# Fitting an antibody to a helical face of acylphosphatase

How does an antibody grip a surface where greasy side chains lie among charged ones? This site on acylphosphatase sets methionine, leucine and tryptophan between lysines and glutamates, on helices flanked by loops. A binder has to cover the hydrocarbon while leaving the polar groups with water or another partner. All structures and binding outcomes here are computed, not measured.

The target: MRRAHVKIYGKVQGVWFRAHTKEMADKLGIKGWVRNVPDGSVEAVFEGDDEAVEEIIKWCHHGPPLARVDKVEVSYGKPKGEKDFRIIY

The starting antibody Fv: VH: QVQLVQSGAEVKKPGASVKVSCKASGYTSKFYVINWMRQAPGQGLEWMGWIFAYNGNTKYADKFQGRVTFTLDTSISTAYMELSRLRSDDTAVYYCARADLVTMLPEYWGQGTLVTVSS VL: DVVMTQSPLSLPVTLGQPASISCRSSQSLDGPKVSGDLHWYLQKPGQSPQLLIYKTSNRFSGVPDRFSGSGSGTDFTLKISRVEAEDVGVYYCMQSSPTTATFGQGTKLEIK

The predicted pose of the binder on its target:
């Protein structure tokens, strides 16, 4: 079990990034959230099984078909007991 | 190199069940999806559903809901498709295909398993 | 459910000539509800289907550059710039989403 905080830079808003992130998280059993940030980046928290969290981070480097991902920043923390995966605003 | 090897051809009577195996090799990630398709003689490809190797979750196409079951034995990297209450129009070649979780794209296909249902 | 409709269903072609196959979806694949990707497969006689083009226009590994794909929304096209004997078979488009997939009916390409 691990928790990752992720910030994703590039052409990542307006390309269905949040919707694809939720679909991937739900498949992997990952809890947390994803949002658009006013600076144009996408921010997420992923909490789940160690290997599943690393898999969704790997996906974030590619993103959905319409995205161009330039950089992914990751930091880890202690799990906080996230109950679902949500798109927040 | 990813390879998918399916079990051999089967002949069944109407009302019986069939279980087709699909052994995956050449890839160590547990984050993959096995899709099942079939192709009746002279017909096109038909998607039956998938099983996600990581957690065993399944999705069945509506047409097959209630008659098909996908299972997975991760210890031997083998997926199974069981189709029950067979009818003559279930005669087809059945395919498994592996998709990467990220793309959901069936990239590698098994050789196919002919299932013949005849009275 | 998304329905994929191919045309033509039968495509006789002279060696060395171009060929074009159309695939139309019943719903736009660019919509927010469907992360719809469109792929092309070739099934050569007696063989399993093999991936040709993924995500509209990307050639899979080992696919010759005479194959190209294009399209968006509901209309997608596979083109072969110069047909060769090894291109004989049935071509399928396939729509995929995170949860489901749908094949077109197939287009049988033959050398006349």
């Amino acid at each position: 079990m691990r928790r990752a905080h992720v910030k994703i830079y590039g052409k990542v808003q307006g390309v269905w990034f949040r919707a694809h992130t939720k679909e991937m998280a739900d498949k992997l059993g990952i809890k947390g959230w994803v949002r658009n940030v006013p600076d144009g980046s996408v921010e997420a928290v992923f909490e789940g099984d160690d290997e599943a969290v690393e898999e969704i981070i790997k996906w974030c480097h590619h993103g959905p078909p319409l995205a161009r991902v330039d950089k992914v920043e990751v930091s880890y923390g202690k799990p906080k007991g996230e109950k679902d995966f949500r798109i927040i605003y | 190199q990813v390879q998918l090897v399916q079990s051999g051809a089967e002949v069944k009577k109407p009302g019986a069940s069939v279980k087709v195996s699909c052994k995956a090799s050449g890839y160590t990630s547990k984050f993959y999806v096995i899709n099942w398709m079939r192709q009746a003689p002279g017909q096109g490809l038909e998607w039956m559903g998938w099983i996600f190797a990581y957690n065993g979750n399944t999705k069945y196409a509506d047409k097959f809901q209630g008659r098909v079951t996908f299972t997975l034995d991760t210890s031997i990297s083998t997926a199974y498709m069981e189709l029950s209450r067979l009818r003559s129009d279930d005669t087809a070649v059945y395919y498994c295909a592996r998709a990467d979780l990220v793309t959901m794209l069936p990239e590698y296909w098994g050789q196919g398993t002919l299932v013949t249902v005849s009275s | 459910d998304v329905v994929m409709t191919q045309s033509p269903l039968s495509l006789p072609v002279t060696l060395g000539q171009p060929a074009s196959i159309s695939c139309r979806s019943s719903q736009s694949l660019d919509g927010p509800k469907v992360s719809g990707d469109l792929h092309w497969y070739l099934q050569k006689p007696g063989q399993s289907p093999q991936l040709l083009i993924y995500k509209t226009s990307n050639r899979f590994s080992g696919v010759p550059d005479r194959f190209s794909g294009s399209g968006s929304g509901t209309d997608f096209t596979l083109k072969i710039s110069r047909v060769e004997a090894e291109d004989v078979g049935v071509y399928y488009c396939m729509q995929s989403s995170p949860t489901t997939a749908t094949f077109g009916q197939g287009t049988k390409l033959e050398i006349k």

Numbering runs sequentially along each chain. We compare each mutant with the reference, the best design so far.

## 1. Heavy-chain L101->F

Is binding impaired by heavy-chain L101->F? Not at all; it is predicted to be greatly enhanced. In CDR-H3, leucine rests against target M24, K27 and L28. Phenylalanine keeps these contacts and reaches target E55, while heavy-chain Y54 settles against target L28. The broader ring probably fills the space between the helices better. This mutant becomes the reference.

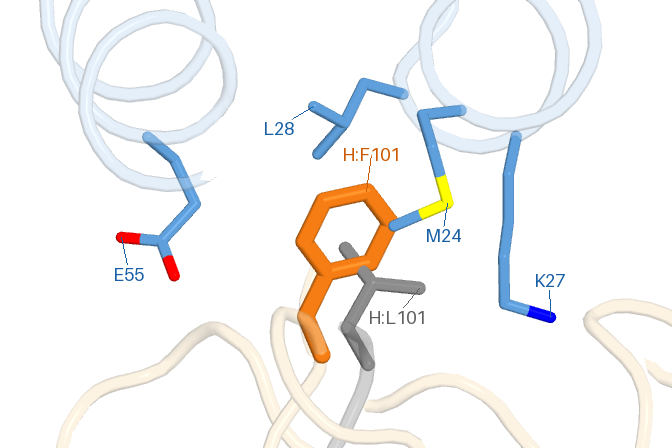
Heavy-chain L101->F, with the old side chain gray, the new one orange, and target M24, K27, L28 and E55 blue. In every panel, a dashed line is a polar contact in that particular model; the discussion ignores those that don't recur across predictions.

## 2. Heavy-chain F31->L / light-chain G31->R

How would you rate heavy-chain F31->L / light-chain G31->R? Very harmful, the prediction says. In the reference, the CDR-H1 phenylalanine lies against target L28, E51, A52 and E55, and the CDR-L1 glycine makes a backbone hydrogen bond to target W16. The mutant cannot be placed reliably on the target, and this pair alone cannot tell us which substitution is responsible.

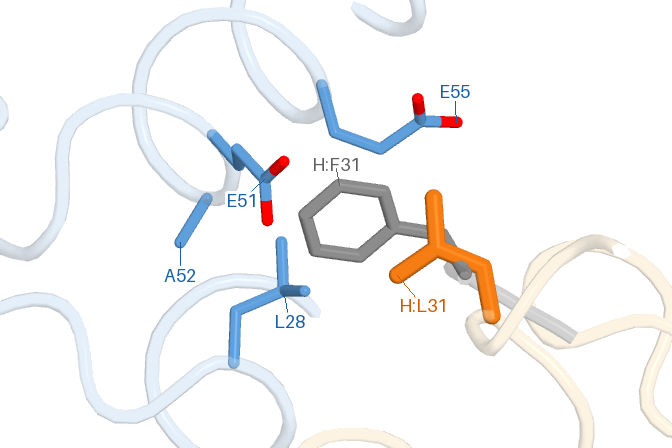
Heavy-chain F31->L beside target L28, E51, A52 and E55.

## 3. Heavy-chain F101->E

What does heavy-chain F101->E do to affinity? It sharply lowers predicted affinity. The ring that covers target M24, K27, L28 and E55 is gone, and no dependable binding geometry emerges. Burying a carboxylate beside hydrocarbon and another glutamate is presumably costly, even with a lysine nearby.

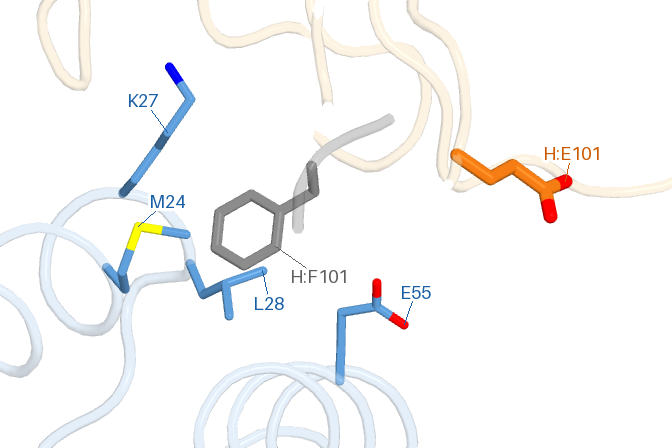
Heavy-chain F101->E, laid onto the reference pose, with target M24, K27, L28 and E55.

## 4. Heavy-chain F31->L

How would you characterise heavy-chain F31->L on its own? Strongly unfavourable: modelled binding suffers badly. Again the antibody has no reliable placement, so this substitution does the damage without any light-chain change. Leucine is hydrophobic, but apparently cannot replace the flat face presented to target L28, E51, A52 and E55.

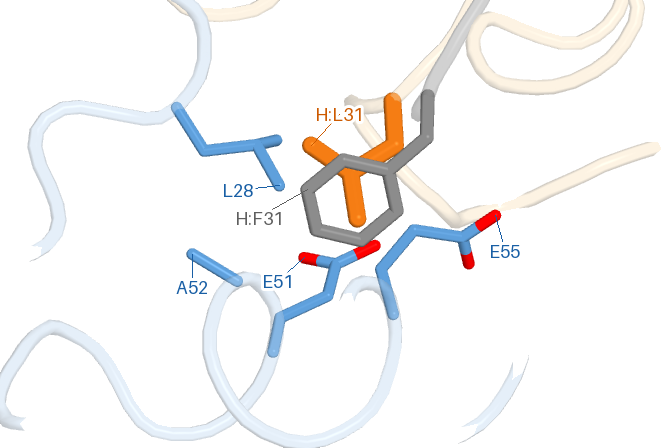
Heavy-chain F31->L with target L28, E51, A52 and E55.

## 5. Heavy-chain F101->V

Is the heavy-chain F101->V mutant a stronger binder than the reference, or a weaker one? A much weaker one, by prediction. Valine keeps target K27 but loses M24, L28 and E55, and heavy-chain Y54 leaves target L28. Heavy-chain V102 now meets target E55, but heavy-chain D100 also comes close to that like charge. Lost packing and repulsion may both contribute.

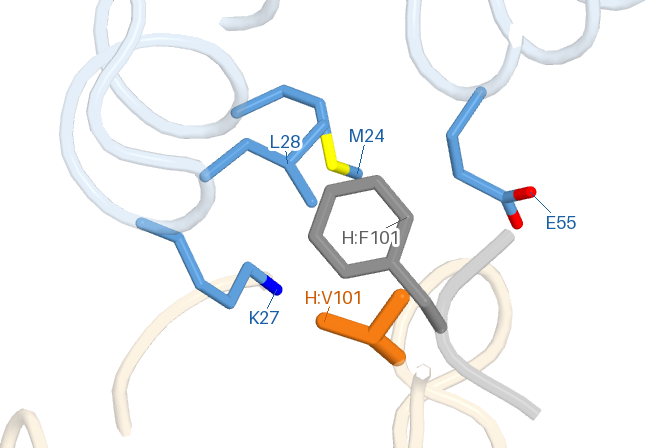
Heavy-chain F101->V beside target M24, K27, L28 and E55.

## 6. Heavy-chain Y54->F

Does heavy-chain Y54->F impair binding? Yes, predicted binding is impaired. The CDR-H2 ring still lies against target L28, D49 and A52, but without its hydroxyl it cannot hydrogen-bond to D49. With packing preserved, that bond is the likely difference.

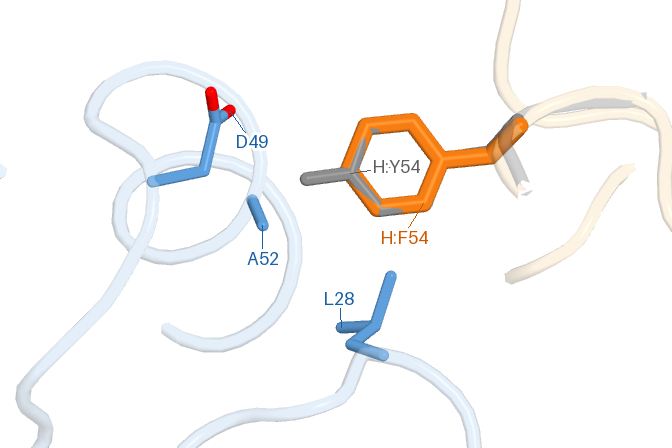
Heavy-chain Y54->F beside target L28, D49 and A52.

## 7. Heavy-chain F101->I

How does heavy-chain F101->I rate as a modification? It is expected to be very harmful. Isoleucine touches target K27 and E55 but misses M24 and L28, and heavy-chain Y54 again loses target L28. Even the original leucine reaches both hydrophobic residues, so branching close to the backbone seems a poor fit.

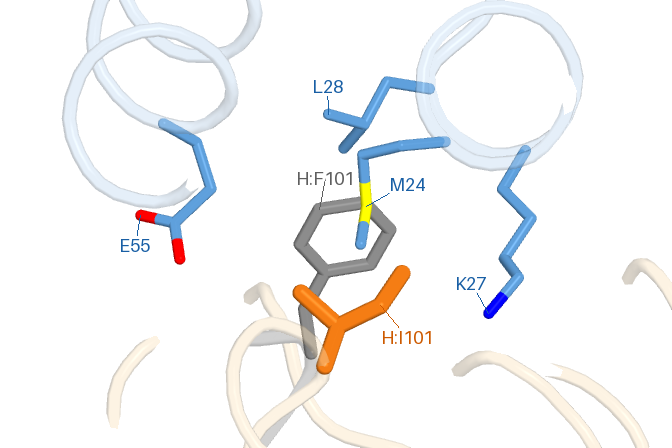
Heavy-chain F101->I with target M24, K27, L28 and E55.

## 8. Heavy-chain F52->L / V102->I

What happens to affinity with heavy-chain F52->L / V102->I? Computed affinity falls. In CDR-H2, leucine only grazes target K27 and L28, where phenylalanine packs. In CDR-H3, isoleucine keeps target K58 and W59 but loses H62. Heavy-chain N57 gains a hydrogen bond to the target K27 backbone, while heavy-chain Y54 loses target L28. Thinner packing may outweigh the new bond, but we cannot blame either substitution alone.

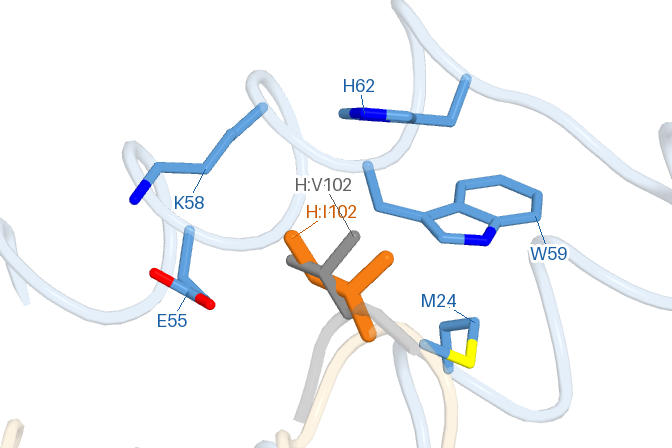
Heavy-chain V102->I among target M24, E55, K58, W59 and H62.

## 9. Heavy-chain N55->E

What is the effect of heavy-chain N55->E? Unfavourable: predicted binding suffers. This CDR-H2 asparagine hydrogen-bonds to the backbone of target K27, whereas glutamate merely brushes K27, L28 and G29. An amide can donate a hydrogen bond to a backbone carbonyl and a carboxylate cannot, which probably explains the loss.

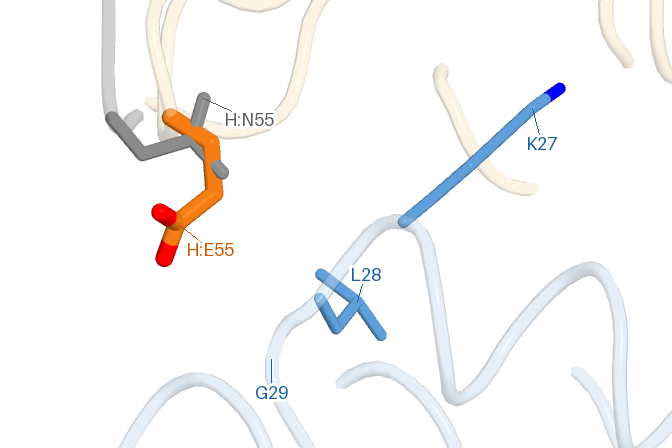
Heavy-chain N55->E beside target K27, L28 and G29.

## 10. Heavy-chain Y54->A

Does heavy-chain Y54->A give a stronger binder or a weaker one? A far weaker one, as modelled. Alanine makes no lasting contact, giving up both the bond to target D49 and the packing against L28, D49 and A52. The loss exceeds that with phenylalanine, suggesting that the ring matters as well as the hydroxyl.

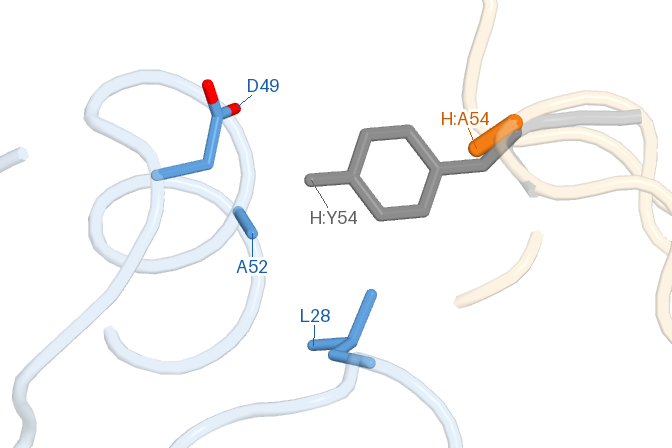
Heavy-chain Y54->A with target L28, D49 and A52.

## 11. Heavy-chain F31->H

Is binding impaired by heavy-chain F31->H? Yes, severely, according to the prediction. No trustworthy arrangement replaces phenylalanine's fit against target L28, E51, A52 and E55. Histidine is flat but smaller and more polar. Taken with leucine, it suggests that this position needs both a broad ring and hydrophobicity.

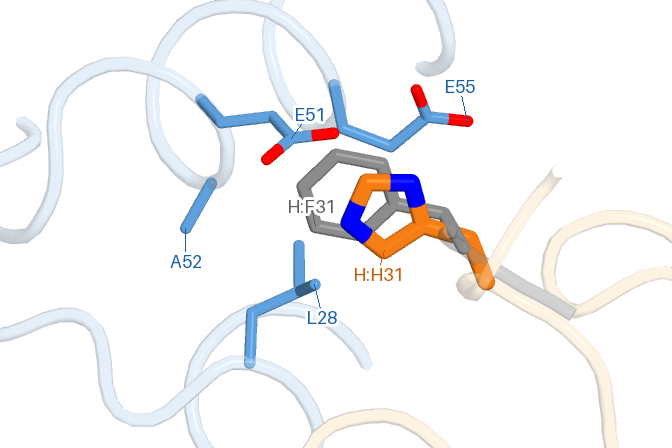
Heavy-chain F31->H beside target L28, E51, A52 and E55.

## 12. Light-chain G31->D

How would you rate light-chain G31->D? Most likely harmful, as predicted binding weakens. Glycine's backbone hydrogen bond to target W16 disappears, and aspartate finds no stable partner on the target. Glycine may permit a loop shape that aspartate disfavours.

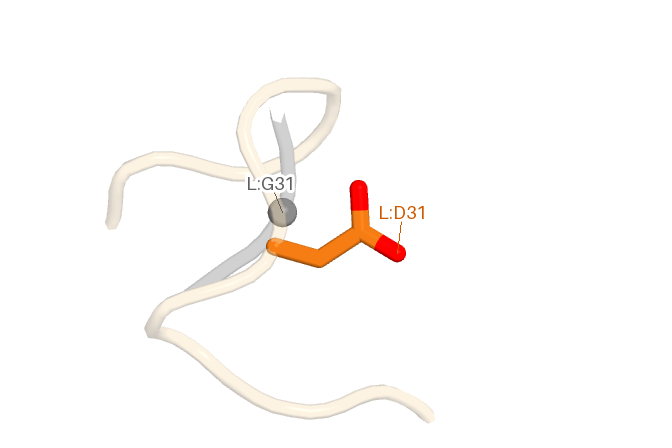
Light-chain G31->D, with no target residue near enough to be drawn.

## 13. Light-chain D37->Y

Can you tell what light-chain D37->Y does to affinity? It raises predicted affinity. This CDR-L1 aspartate hardly reaches target P65. Tyrosine lies against that proline and hydrogen-bonds to the backbone of target G63. Aromatic faces suit proline rings, and the added length probably brings the loop within reach. We carry this mutant forward as the reference.

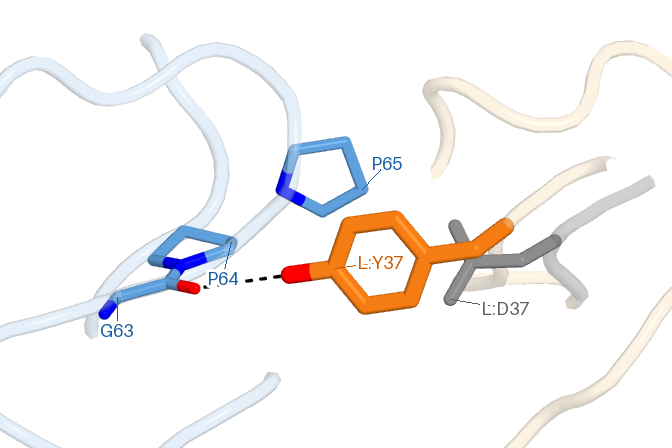
Light-chain D37->Y beside target G63, P64 and P65.

## 14. Heavy-chain V33->Y / light-chain S96->Q

How would you characterise heavy-chain V33->Y / light-chain S96->Q? Favourable: modelled binding improves. In CDR-H1, valine only skims target K27, while tyrosine hydrogen-bonds to it. In CDR-L3, neither serine nor glutamine holds a target contact. Meanwhile, heavy-chain W50 and F52 lose their packing against target K27, and light-chain P98 loses target M24. The new bond is a plausible cause, but neither substitution is tested alone. Both enter the reference.

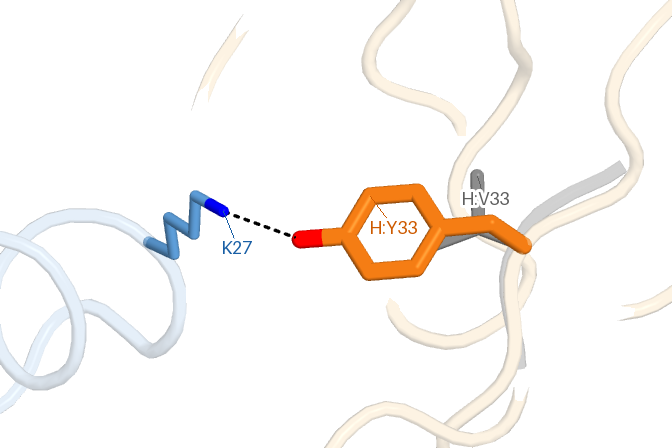
Heavy-chain V33->Y beside target K27.

## 15. Heavy-chain F52->L

Which better describes the heavy-chain F52->L mutant, stronger than the reference or weaker? Stronger, by prediction. Phenylalanine now touches only target L28, and leucine trades that for K27. Heavy-chain Y33 and W50 also close against this lysine, and heavy-chain N57 bonds to its backbone. The smaller side chain may let its neighbours draw in.

Why the contrast with mutant 8? That mutant also carries heavy-chain V102->I and lacks the substitutions adopted since, and either difference could matter. Here the leucine is kept.

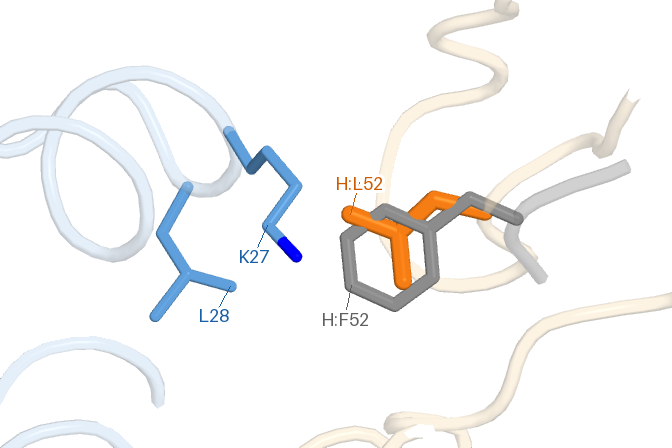
Heavy-chain F52->L beside target K27 and L28.

## What does this target want?

Mutant 15 is the best overall, predicted to bind far better than the start. It carries heavy-chain V33->Y / F52->L / L101->F and light-chain D37->Y / S96->Q.

Its sequence: VH: QVQLVQSGAEVKKPGASVKVSCKASGYTSKFYYINWMRQAPGQGLEWMGWILAYNGNTKYADKFQGRVTFTLDTSISTAYMELSRLRSDDTAVYYCARADFVTMLPEYWGQGTLVTVSS VL: DVVMTQSPLSLPVTLGQPASISCRSSQSLDGPKVSGYLHWYLQKPGQSPQLLIYKTSNRFSGVPDRFSGSGSGTDFTLKISRVEAEDVGVYYCMQQSPTTATFGQGTKLEIK

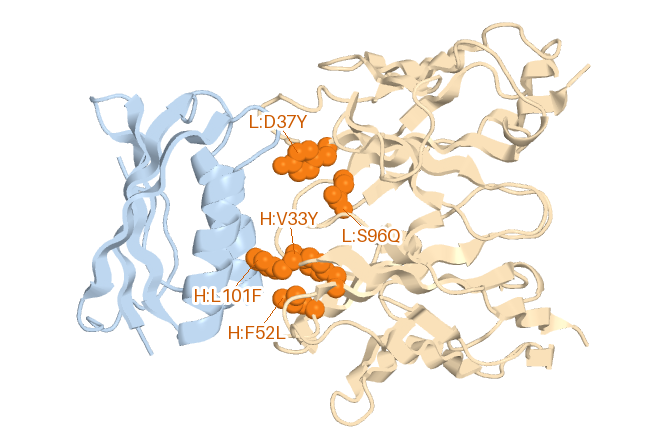
The whole final complex, with the target pale blue, the binder pale orange and side chains that differ from the start as orange spheres.

The predictions favour aromatic rings around target L28: phenylalanine at heavy-chain 31 and 101, and tyrosine at heavy-chain 54, whose hydroxyl reaches target D49. They also favour enclosing target K27, with packing from heavy-chain Y33, W50 and L52 and hydrogen bonds from heavy-chain Y33, N55 and N57. Leucine at heavy-chain 52 is supported only in this final setting.

Along the target's loops, they favour glycine at light-chain 31 beside target W16, and tyrosine at light-chain 37 against target G63 and P65.

What should we avoid? The predictions argue against smaller or more polar replacements for the rings at heavy-chain 31 and 101, against stripping the hydroxyl or ring from heavy-chain Y54, and against acidic side chains at heavy-chain 55 and 101 or light-chain 31.